# Mutating a nanobody against a thiol-disulfide isomerase

The target is a thiol-disulfide isomerase from the FCB group of bacteria.

Target sequence: MVLFFSVSLLGCKSTSDNLSWKENLDEALKTAQLENKTVLVNFTGSDWCIWCKRLNEEVFSKPEFAEYAEKNLVLVKIDFPREKEQTQETKFYNQQLAAQYKIEGYPTIVLLRKDGSQLGVTGYQEGGATSYVQHLQSFK

Starting nanobody, numbered sequentially along its chain: EVQLVESGGGLVQAGGSLRLSCAASGSISDFDFAGWYRQAPGKQRVVVASIMNNGGAFYSNSVKGRFTISRDNAKNTVYLQMNSLKPEDTAVYYCWLFIFDGGMYWGQGTQVTVSS

The predicted pose of the binder on its target:
């Protein structure tokens, strides 16, 4: 009698969604209210912005950031790609947010309290993920 | 470096019209988005209209049907035609311009006052 043991490969990831990056700020603020979290809004140029790519590689992709974000942040990505397609509705939505927050360059990180009030504005910082988490925590 | 100068604001009675102009300094031939936002005293800024390089336009619900945004790329100028003005339209109006790889630019604003 041959025993077939089916091993389910649990925990296999097909996306980077362990950190759930929302694309809608209103939904993020609702989540932040419910979970008592801060909203981090990342204004970025995903397929052209060198400093945005460095911030992602050096910070957002690291486990130290993921651990902090899962407990403390609701993440929003507002993307201004050059080559990647977006619907016209998304393009207008994103640029309206950029105008609202007076975005002057990329990347720009806006921290919002759960009530939508602005906690701080920052950008790329050298020093890696642990240092960046400490930097984010300095905004009170 | 792009500088933006708004003009065409002023005092107008309710029901009247104004045309705002936003002239960009220097040579500017292509920009991805242009728009107008306004800020009333004690209120947060809000976008009222925007226009893409391909001519597609978006309007907030509060101005839809009354305001028209347009652009003249040869003159590097963006316009906001404001009809059927209401006292609620009283604000400082700022134009803004988004240029790829340069972020966002905005002007110093022009006052629009609508008397009842």
């Amino acid at each position: 009698m041959v025993l077939f043991f089916s091993v389910s490969l649990l925990g296999c990831k097909s996306t980077s969604d362990n950190l759930s990056w929302k694309e809608n700020l209103d939904e993020a603020l609702k989540t932040a209210q419910l979970e008592n979290k801060t909203v981090l809004v990342n204004f970025t140029g995903s397929d052209w912005c060198i400093w945005c790519k460095r911030l992602n590689e050096e910070v957002f992709s690291k486990p130290e950031f993921a651990e902090y974000a899962e407990k403390n942040l609701v993440l929003v990505k507002i993307d201004f790609p050059r080559e990647k397609e977006q619907t016209q509705e998304t393009k207008f939505y994103n640029q309206q947010l950029a105008a609202q927050y007076k975005i002057e360059g990329y990347p720009t990180i806006v921290l919002l309290r759960k009530d939508g009030s602005q906690l701080g504005v920052t950008g790329y910082q050298e020093g890696g993920a642990t240092s960046y988490v400490q930097h984010l925590q300095s905004f009170k | 470096e792009v500088q933006l100068v708004e003009s065409g604001g002023g005092l107008v009675q309710a029901g009247g019209s104004l045309r705002l102009s936003c002239a960009a300094s220097g040579s500017i031939s292509d920009f991805d988005f242009a728009g107008w936002y306004r800020q009333a005293p004690g209120k947060q800024r809000v976008v009222v209209a925007s226009i893409m390089n391909n001519g597609g336009a978006f309007y907030s619900n509060s101005v839809k049907g009354r305001f028209t945004i347009s652009r003249d790329n040869a003159k590097n100028t963006v316009y906001l035609q404001m009809n059927s003005l209401k006292p609620e339209d009283t604000a400082v109006y700022y134009c803004w311009l988004f240029i790829f790889d340069g972020g966002m630019y905005w002007g110093q604003g022009t006052q629009v006052t609508v008397s009842s």

All structures and outcomes here are computed predictions, and none has been tested by experiment.

## Round 1: Ser50 to His

Problem: The starting design is the first reference. In its CDR2 loop, Ser50 rests against target Phe92 and hydrogen-bonds to Gln95. What happens with histidine there?

Solution: The variant ranks far worse and is dropped. No reliable pose is predicted, probably because the ring is too bulky for serine's place against the target helix.

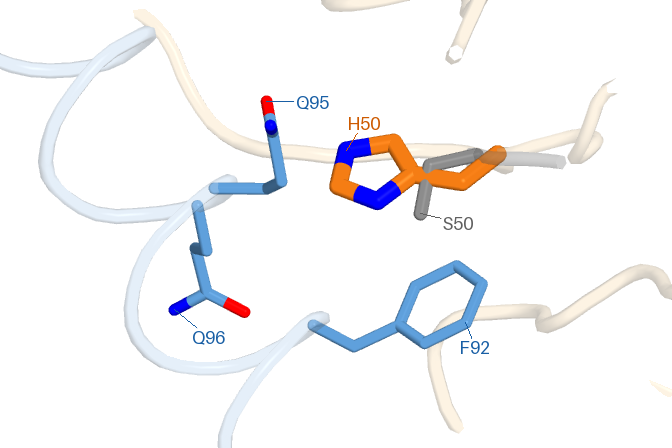
Ser50 to His near target Phe92, Gln95 and Gln96, with the old side chain gray, the new one orange and target residues blue. These views use one predicted model apiece and draw its polar contacts as dashes; some don't hold up in repeat predictions, and the text doesn't count them.

## Round 2: Phe33 to Tyr, Phe98 to Met

Problem: Binder Phe33 in CDR1 touches target Lys91 and Gln95, while Phe98 in CDR3 meets target Phe80 and Tyr106. How do tyrosine and methionine compare?

Solution: The ranking hardly moves, so the reference stays. Tyr33 only grazes the target, while Met98 touches target Trp48 and Tyr106. Binder Met104 shifts from target Ala98 to Ile103 and Tyr106. Gains and losses may cancel.

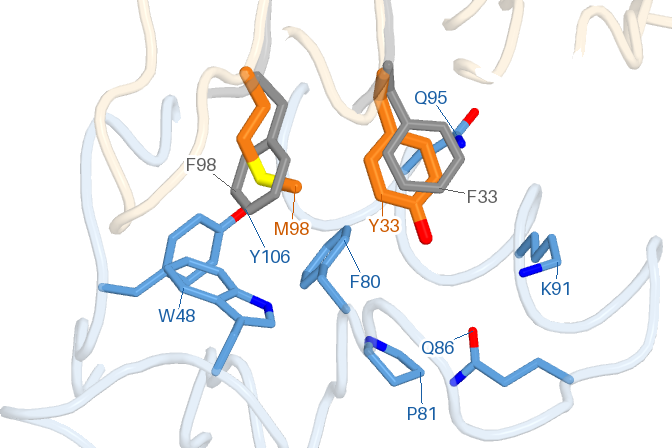
Phe33 to Tyr and Phe98 to Met near target Trp48, Phe80, Lys91, Gln95 and Tyr106, with the old binder overlaid on the new pose.

## Round 3: Ser50 to Val

Problem: Can valine, small and nonpolar, replace binder Ser50 against target Phe92 and Gln95?

Solution: The predicted effect is negative, and serine stays. The complex has no dependable pose. Valine cannot make serine's side-chain hydrogen bond, and its branch may crowd the helix.

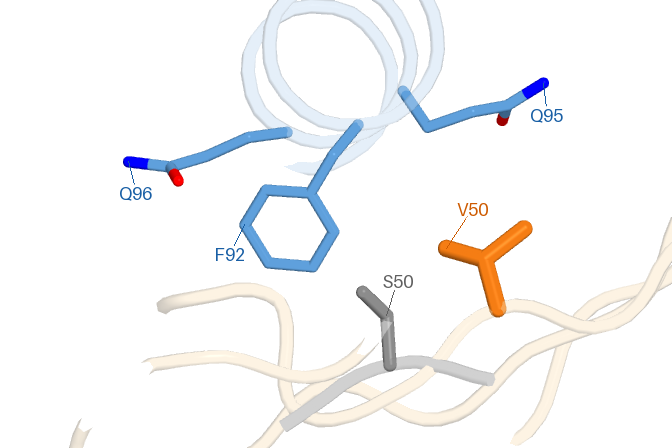
Ser50 to Val beside target Phe92, Gln95 and Gln96.

## Round 4: Ser50 to Thr

Problem: Binder Ser50 touches target Phe92 and hydrogen-bonds to Gln95. What about threonine, which keeps the hydroxyl and adds a methyl group?

Solution: It is inferior by the score and is discarded. Its placement is uncertain, but a hydroxyl alone is evidently not enough. Histidine, valine and threonine are all larger than serine, which suggests limited room.

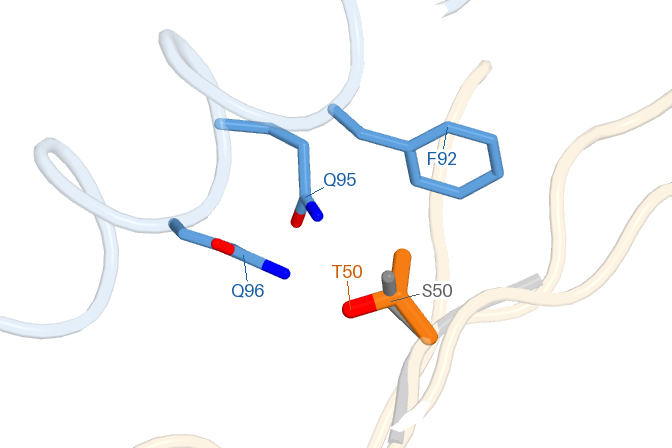
Ser50 to Thr near target Phe92, Gln95 and Gln96, with the variant overlaid on the earlier pose.

## Round 5: Phe33 to Ser, Phe100 to Asp

Problem: Binder Phe33 lies against target Lys91 and Gln95, and Phe100 in CDR3 against target Trp48 and Arg82. What if both rings give way to small polar groups?

Solution: The result is about level, leaving the reference unchanged. Asp100 finds no lasting contact. Ser33 touches target Phe92, and both it and binder Asp32 hydrogen-bond to target Gln95, while Ser50 loses its bond. The new bonds may offset the lost contacts.

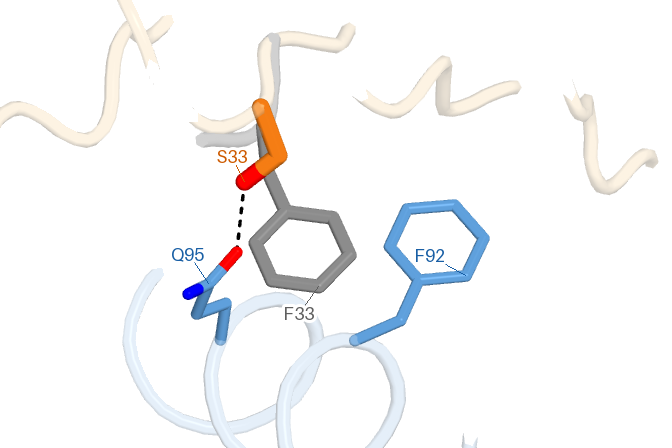
Phe33 to Ser near target Phe92 and Gln95, with the old binder overlaid on the new pose.

## Round 6: Trp96 to His, Gly103 to Ser

Problem: In CDR3, Trp96 covers target Gln95 and Ala99, and Gly103 brushes target Glu104. How do histidine and serine fare?

Solution: The pair ranks worse and is dropped, with no trustworthy pose to inspect. Histidine may cover too little of the helix, or serine may restrict the loop; their effects cannot be separated.

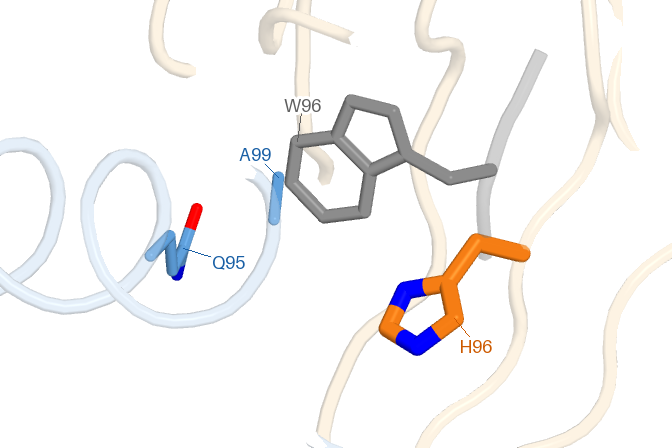
Trp96 to His beside target Gln95 and Ala99.

## Round 7: Phe98 to Leu

Problem: Binder Phe98 sits against the rings of target Phe80 and Tyr106. Does leucine serve as well?

Solution: The variant is inferior by the score, so phenylalanine remains. No clear pose emerges. Methionine is tolerated here alongside Tyr33, so the trouble may be leucine's shorter, branched shape more than the missing ring.

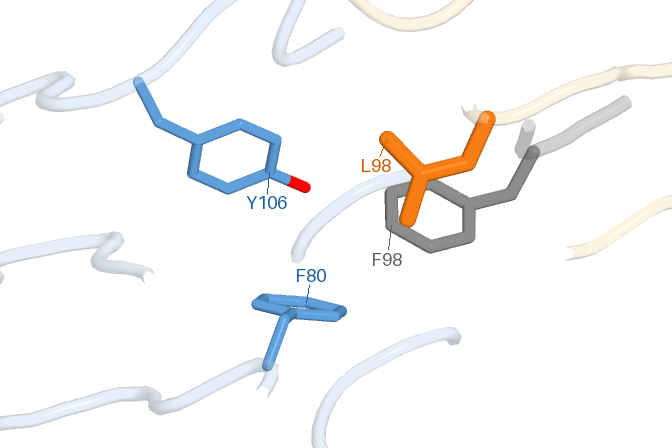
Phe98 to Leu beside target Phe80 and Tyr106.

## Round 8: Phe58 to Met

Problem: Binder Phe58 in CDR2 contacts target Phe92 and Gln96. What does methionine do there?

Solution: The design ranks better and becomes the reference. Met58 lies against target Gln88 and Phe92, and binder Ser60 now reaches Phe92 too. A flexible chain probably follows the helix surface more closely than a rigid ring.

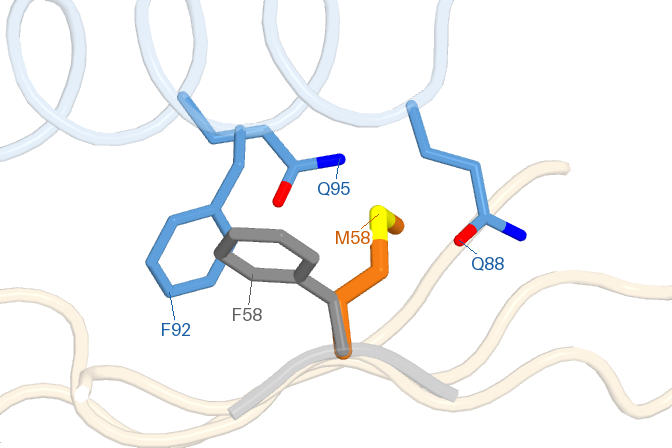
Phe58 to Met near target Gln88, Phe92 and Gln95, with the old binder overlaid on the new pose.

## Round 9: Tyr59 to Phe

Problem: Binder Tyr59 in CDR2 only skims target Phe92. Does removing its hydroxyl matter?

Solution: The predicted effect is about neutral, and tyrosine stays. Phe59 makes the same glancing contact, suggesting that the hydroxyl contributes little.

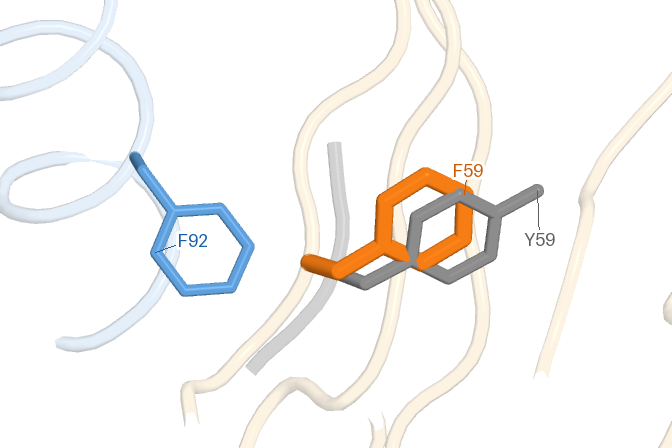
Tyr59 to Phe beside target Phe92.

## Round 10: Met52 to Phe, Asn54 to Glu

Problem: In the reference's CDR2, Met52 grazes target Lys91 and Asn54 has no stable target partner. What follows from installing a ring and a negative charge?

Solution: The pair is superior by the score and is carried forward. Phe52 rests on target Gln88 and Lys91, while Glu54 hydrogen-bonds to the former and forms a salt bridge with the latter. Binder Asp32 also pairs with Lys91. Covering this lysine and matching its charge likely outweighs losses elsewhere, including binder Met104's backbone hydrogen bond with target Glu104. Neither mutation can be credited alone.

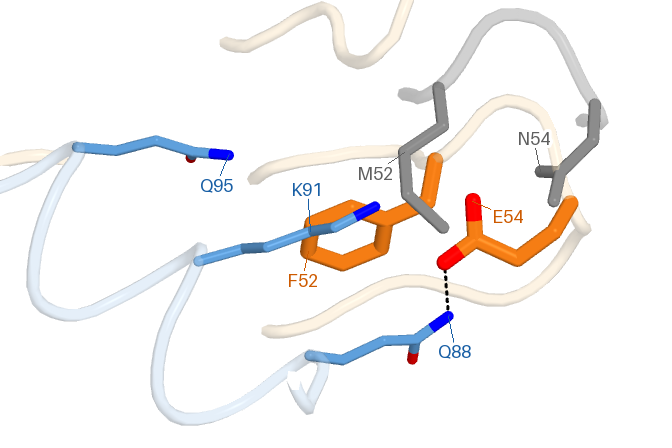
Met52 to Phe and Asn54 to Glu beside target Gln88, Lys91 and Gln95.

## Round 11: Tyr59 to Asn, Phe100 to Thr

Problem: Binder Tyr59 brushes target Phe92, and binder Phe100 leans on target Arg82. How do smaller polar residues compare?

Solution: Their predicted effect is negative, so neither is kept. Asn59 still brushes Phe92, and Thr100 touches target Trp48 and Arg82, so the local contacts explain little. Losses farther away, including binder Asp32's salt bridge to target Lys91, may contribute.

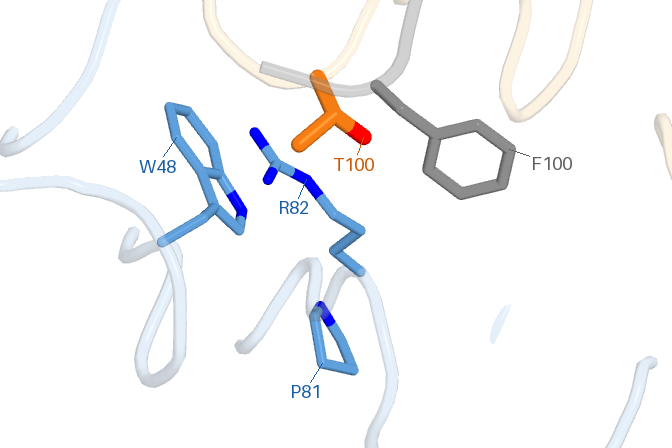
Phe100 to Thr beside target Trp48, Pro81 and Arg82.

## Round 12: Met58 to Tyr, Tyr59 to Val

Problem: Binder Met58 now spans target Gln88, Glu89 and Phe92, while its neighbour Tyr59 just reaches Phe92. What do tyrosine and valine bring?

Solution: The design ranks far worse, and the reference holds. Tyr58 keeps only Phe92, and Val59 has no consistent target contact. Binder Glu54 and Gly55 lose their hydrogen bonds to target Gln88, and binder Asp32 loses its salt bridge. A rigid ring at 58 may displace CDR2, in keeping with round 8, though valine could share the blame.

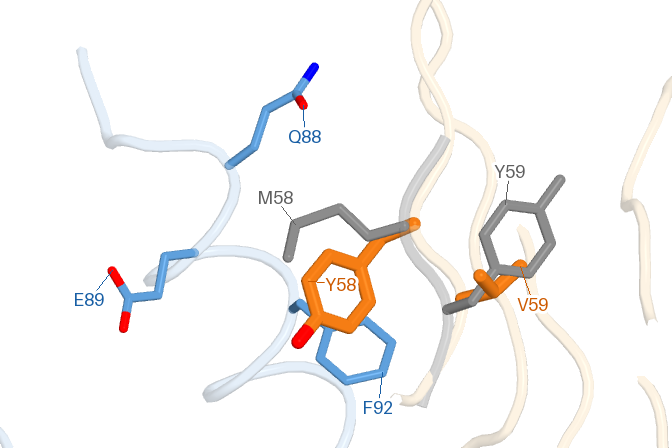
Met58 to Tyr and Tyr59 to Val beside target Gln88, Glu89 and Phe92.

## Round 13: Gly102 to Arg, Met104 to Phe

Problem: In CDR3, Gly102 makes no lasting target contact, and Met104 sits against target Phe80, Ala98 and Tyr106. What happens when both grow?

Solution: The predicted effect is positive, and this design becomes the reference. Phe104 keeps methionine's partners, and Arg102 lightly touches target Trp48 and Glu104. In the binder framework, Arg45 leaves the like-charged target Lys102 and hydrogen-bonds to the backbone of target Gln100. A ring among aromatic neighbours and reduced repulsion may both help, but each mutation's share is unknown.

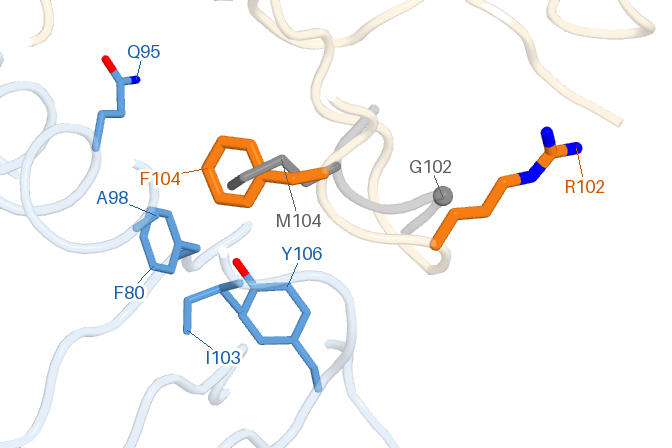
Met104 to Phe and Gly102 to Arg with target Phe80, Gln95, Ala98, Ile103 and Tyr106.

## Round 14: Phe52 to Trp, Tyr59 to Arg

Problem: Binder Phe52 covers target Gln88 and Lys91, and binder Tyr59 skims target Phe92. How do a larger ring and a positive charge fare?

Solution: Inferior by the score, the pair is discarded. Trp52 keeps only Lys91, and Arg59 still skims Phe92. Binder Gly55 loses its backbone hydrogen bond to Gln88, and binder Phe98 leaves target Phe80. Tryptophan may be too large, although arginine could also be responsible.

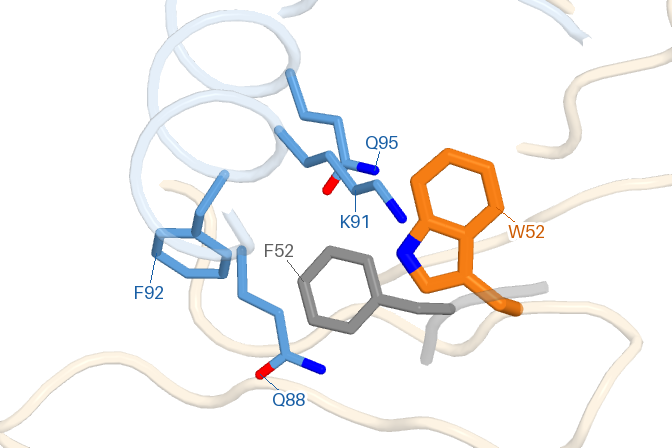
Phe52 to Trp beside target Gln88, Lys91, Phe92 and Gln95.

## Round 15: Phe98 to Tyr

Problem: Binder Phe98 contacts target Phe80 and Tyr106. What does an added hydroxyl change?

Solution: The variant ranks worse and is not kept. Tyr98 retains Tyr106 but loses Phe80, and binder Phe100 slips off target Pro81. The hydroxyl probably fits poorly in this largely nonpolar patch.

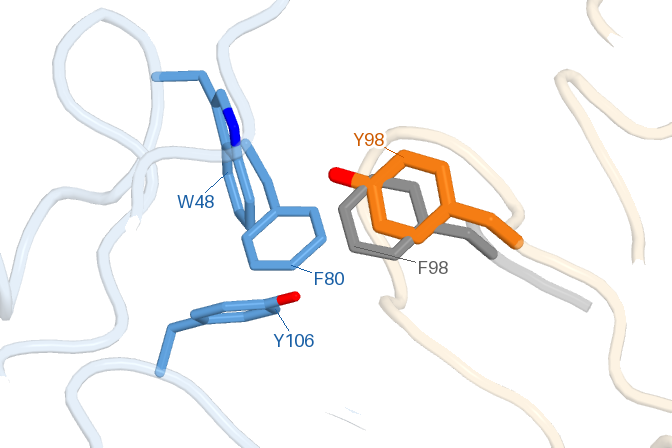
Phe98 to Tyr beside target Trp48, Phe80 and Tyr106.

## What the target asks of a binder

The best design comes from round 13 and ranks far better than the start, with a confidently predicted interface. It carries Met52 to Phe, Asn54 to Glu, Phe58 to Met, Gly102 to Arg and Met104 to Phe.

Final sequence: EVQLVESGGGLVQAGGSLRLSCAASGSISDFDFAGWYRQAPGKQRVVVASIFNEGGAMYSNSVKGRFTISRDNAKNTVYLQMNSLKPEDTAVYYCWLFIFDRGFYWGQGTQVTVSS

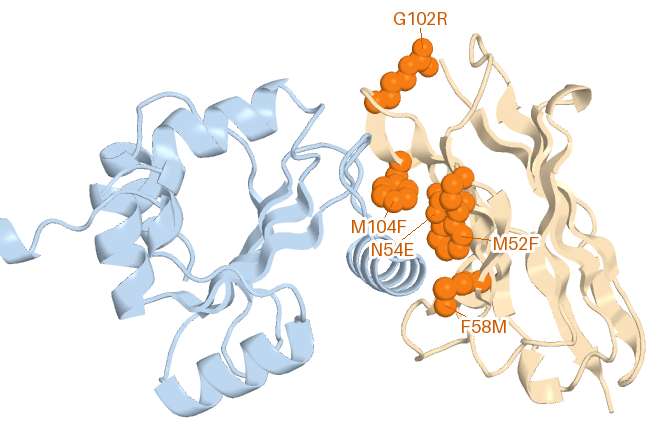
The final complex, with the target pale blue, the binder pale orange and the mutated side chains as orange spheres.

Along the target helix from Gln88 to Gln100, the predictions favor a closely fitted CDR2: small Ser50 bonding to target Gln95, flexible Met58 over target Phe92, and the pairing of aromatic Phe52 and acidic Glu54 at target Gln88 and Lys91. Binder Trp96 and framework residues Tyr37, Arg45, Val47 and Trp106 extend the contact along that helix.

At target Phe80 and Tyr106, they favor nonpolar rings from CDR3, namely Phe98 and Phe104, the latter tested only with Arg102. Binder positions 33 and 100 appear more tolerant.

The predictions argue against enlarging binder Ser50 and against leucine or tyrosine at 98. Histidine at 96, tryptophan at 52, tyrosine at 58 and nonaromatic residues at 59 also look unfavorable, though that evidence comes only from paired mutations.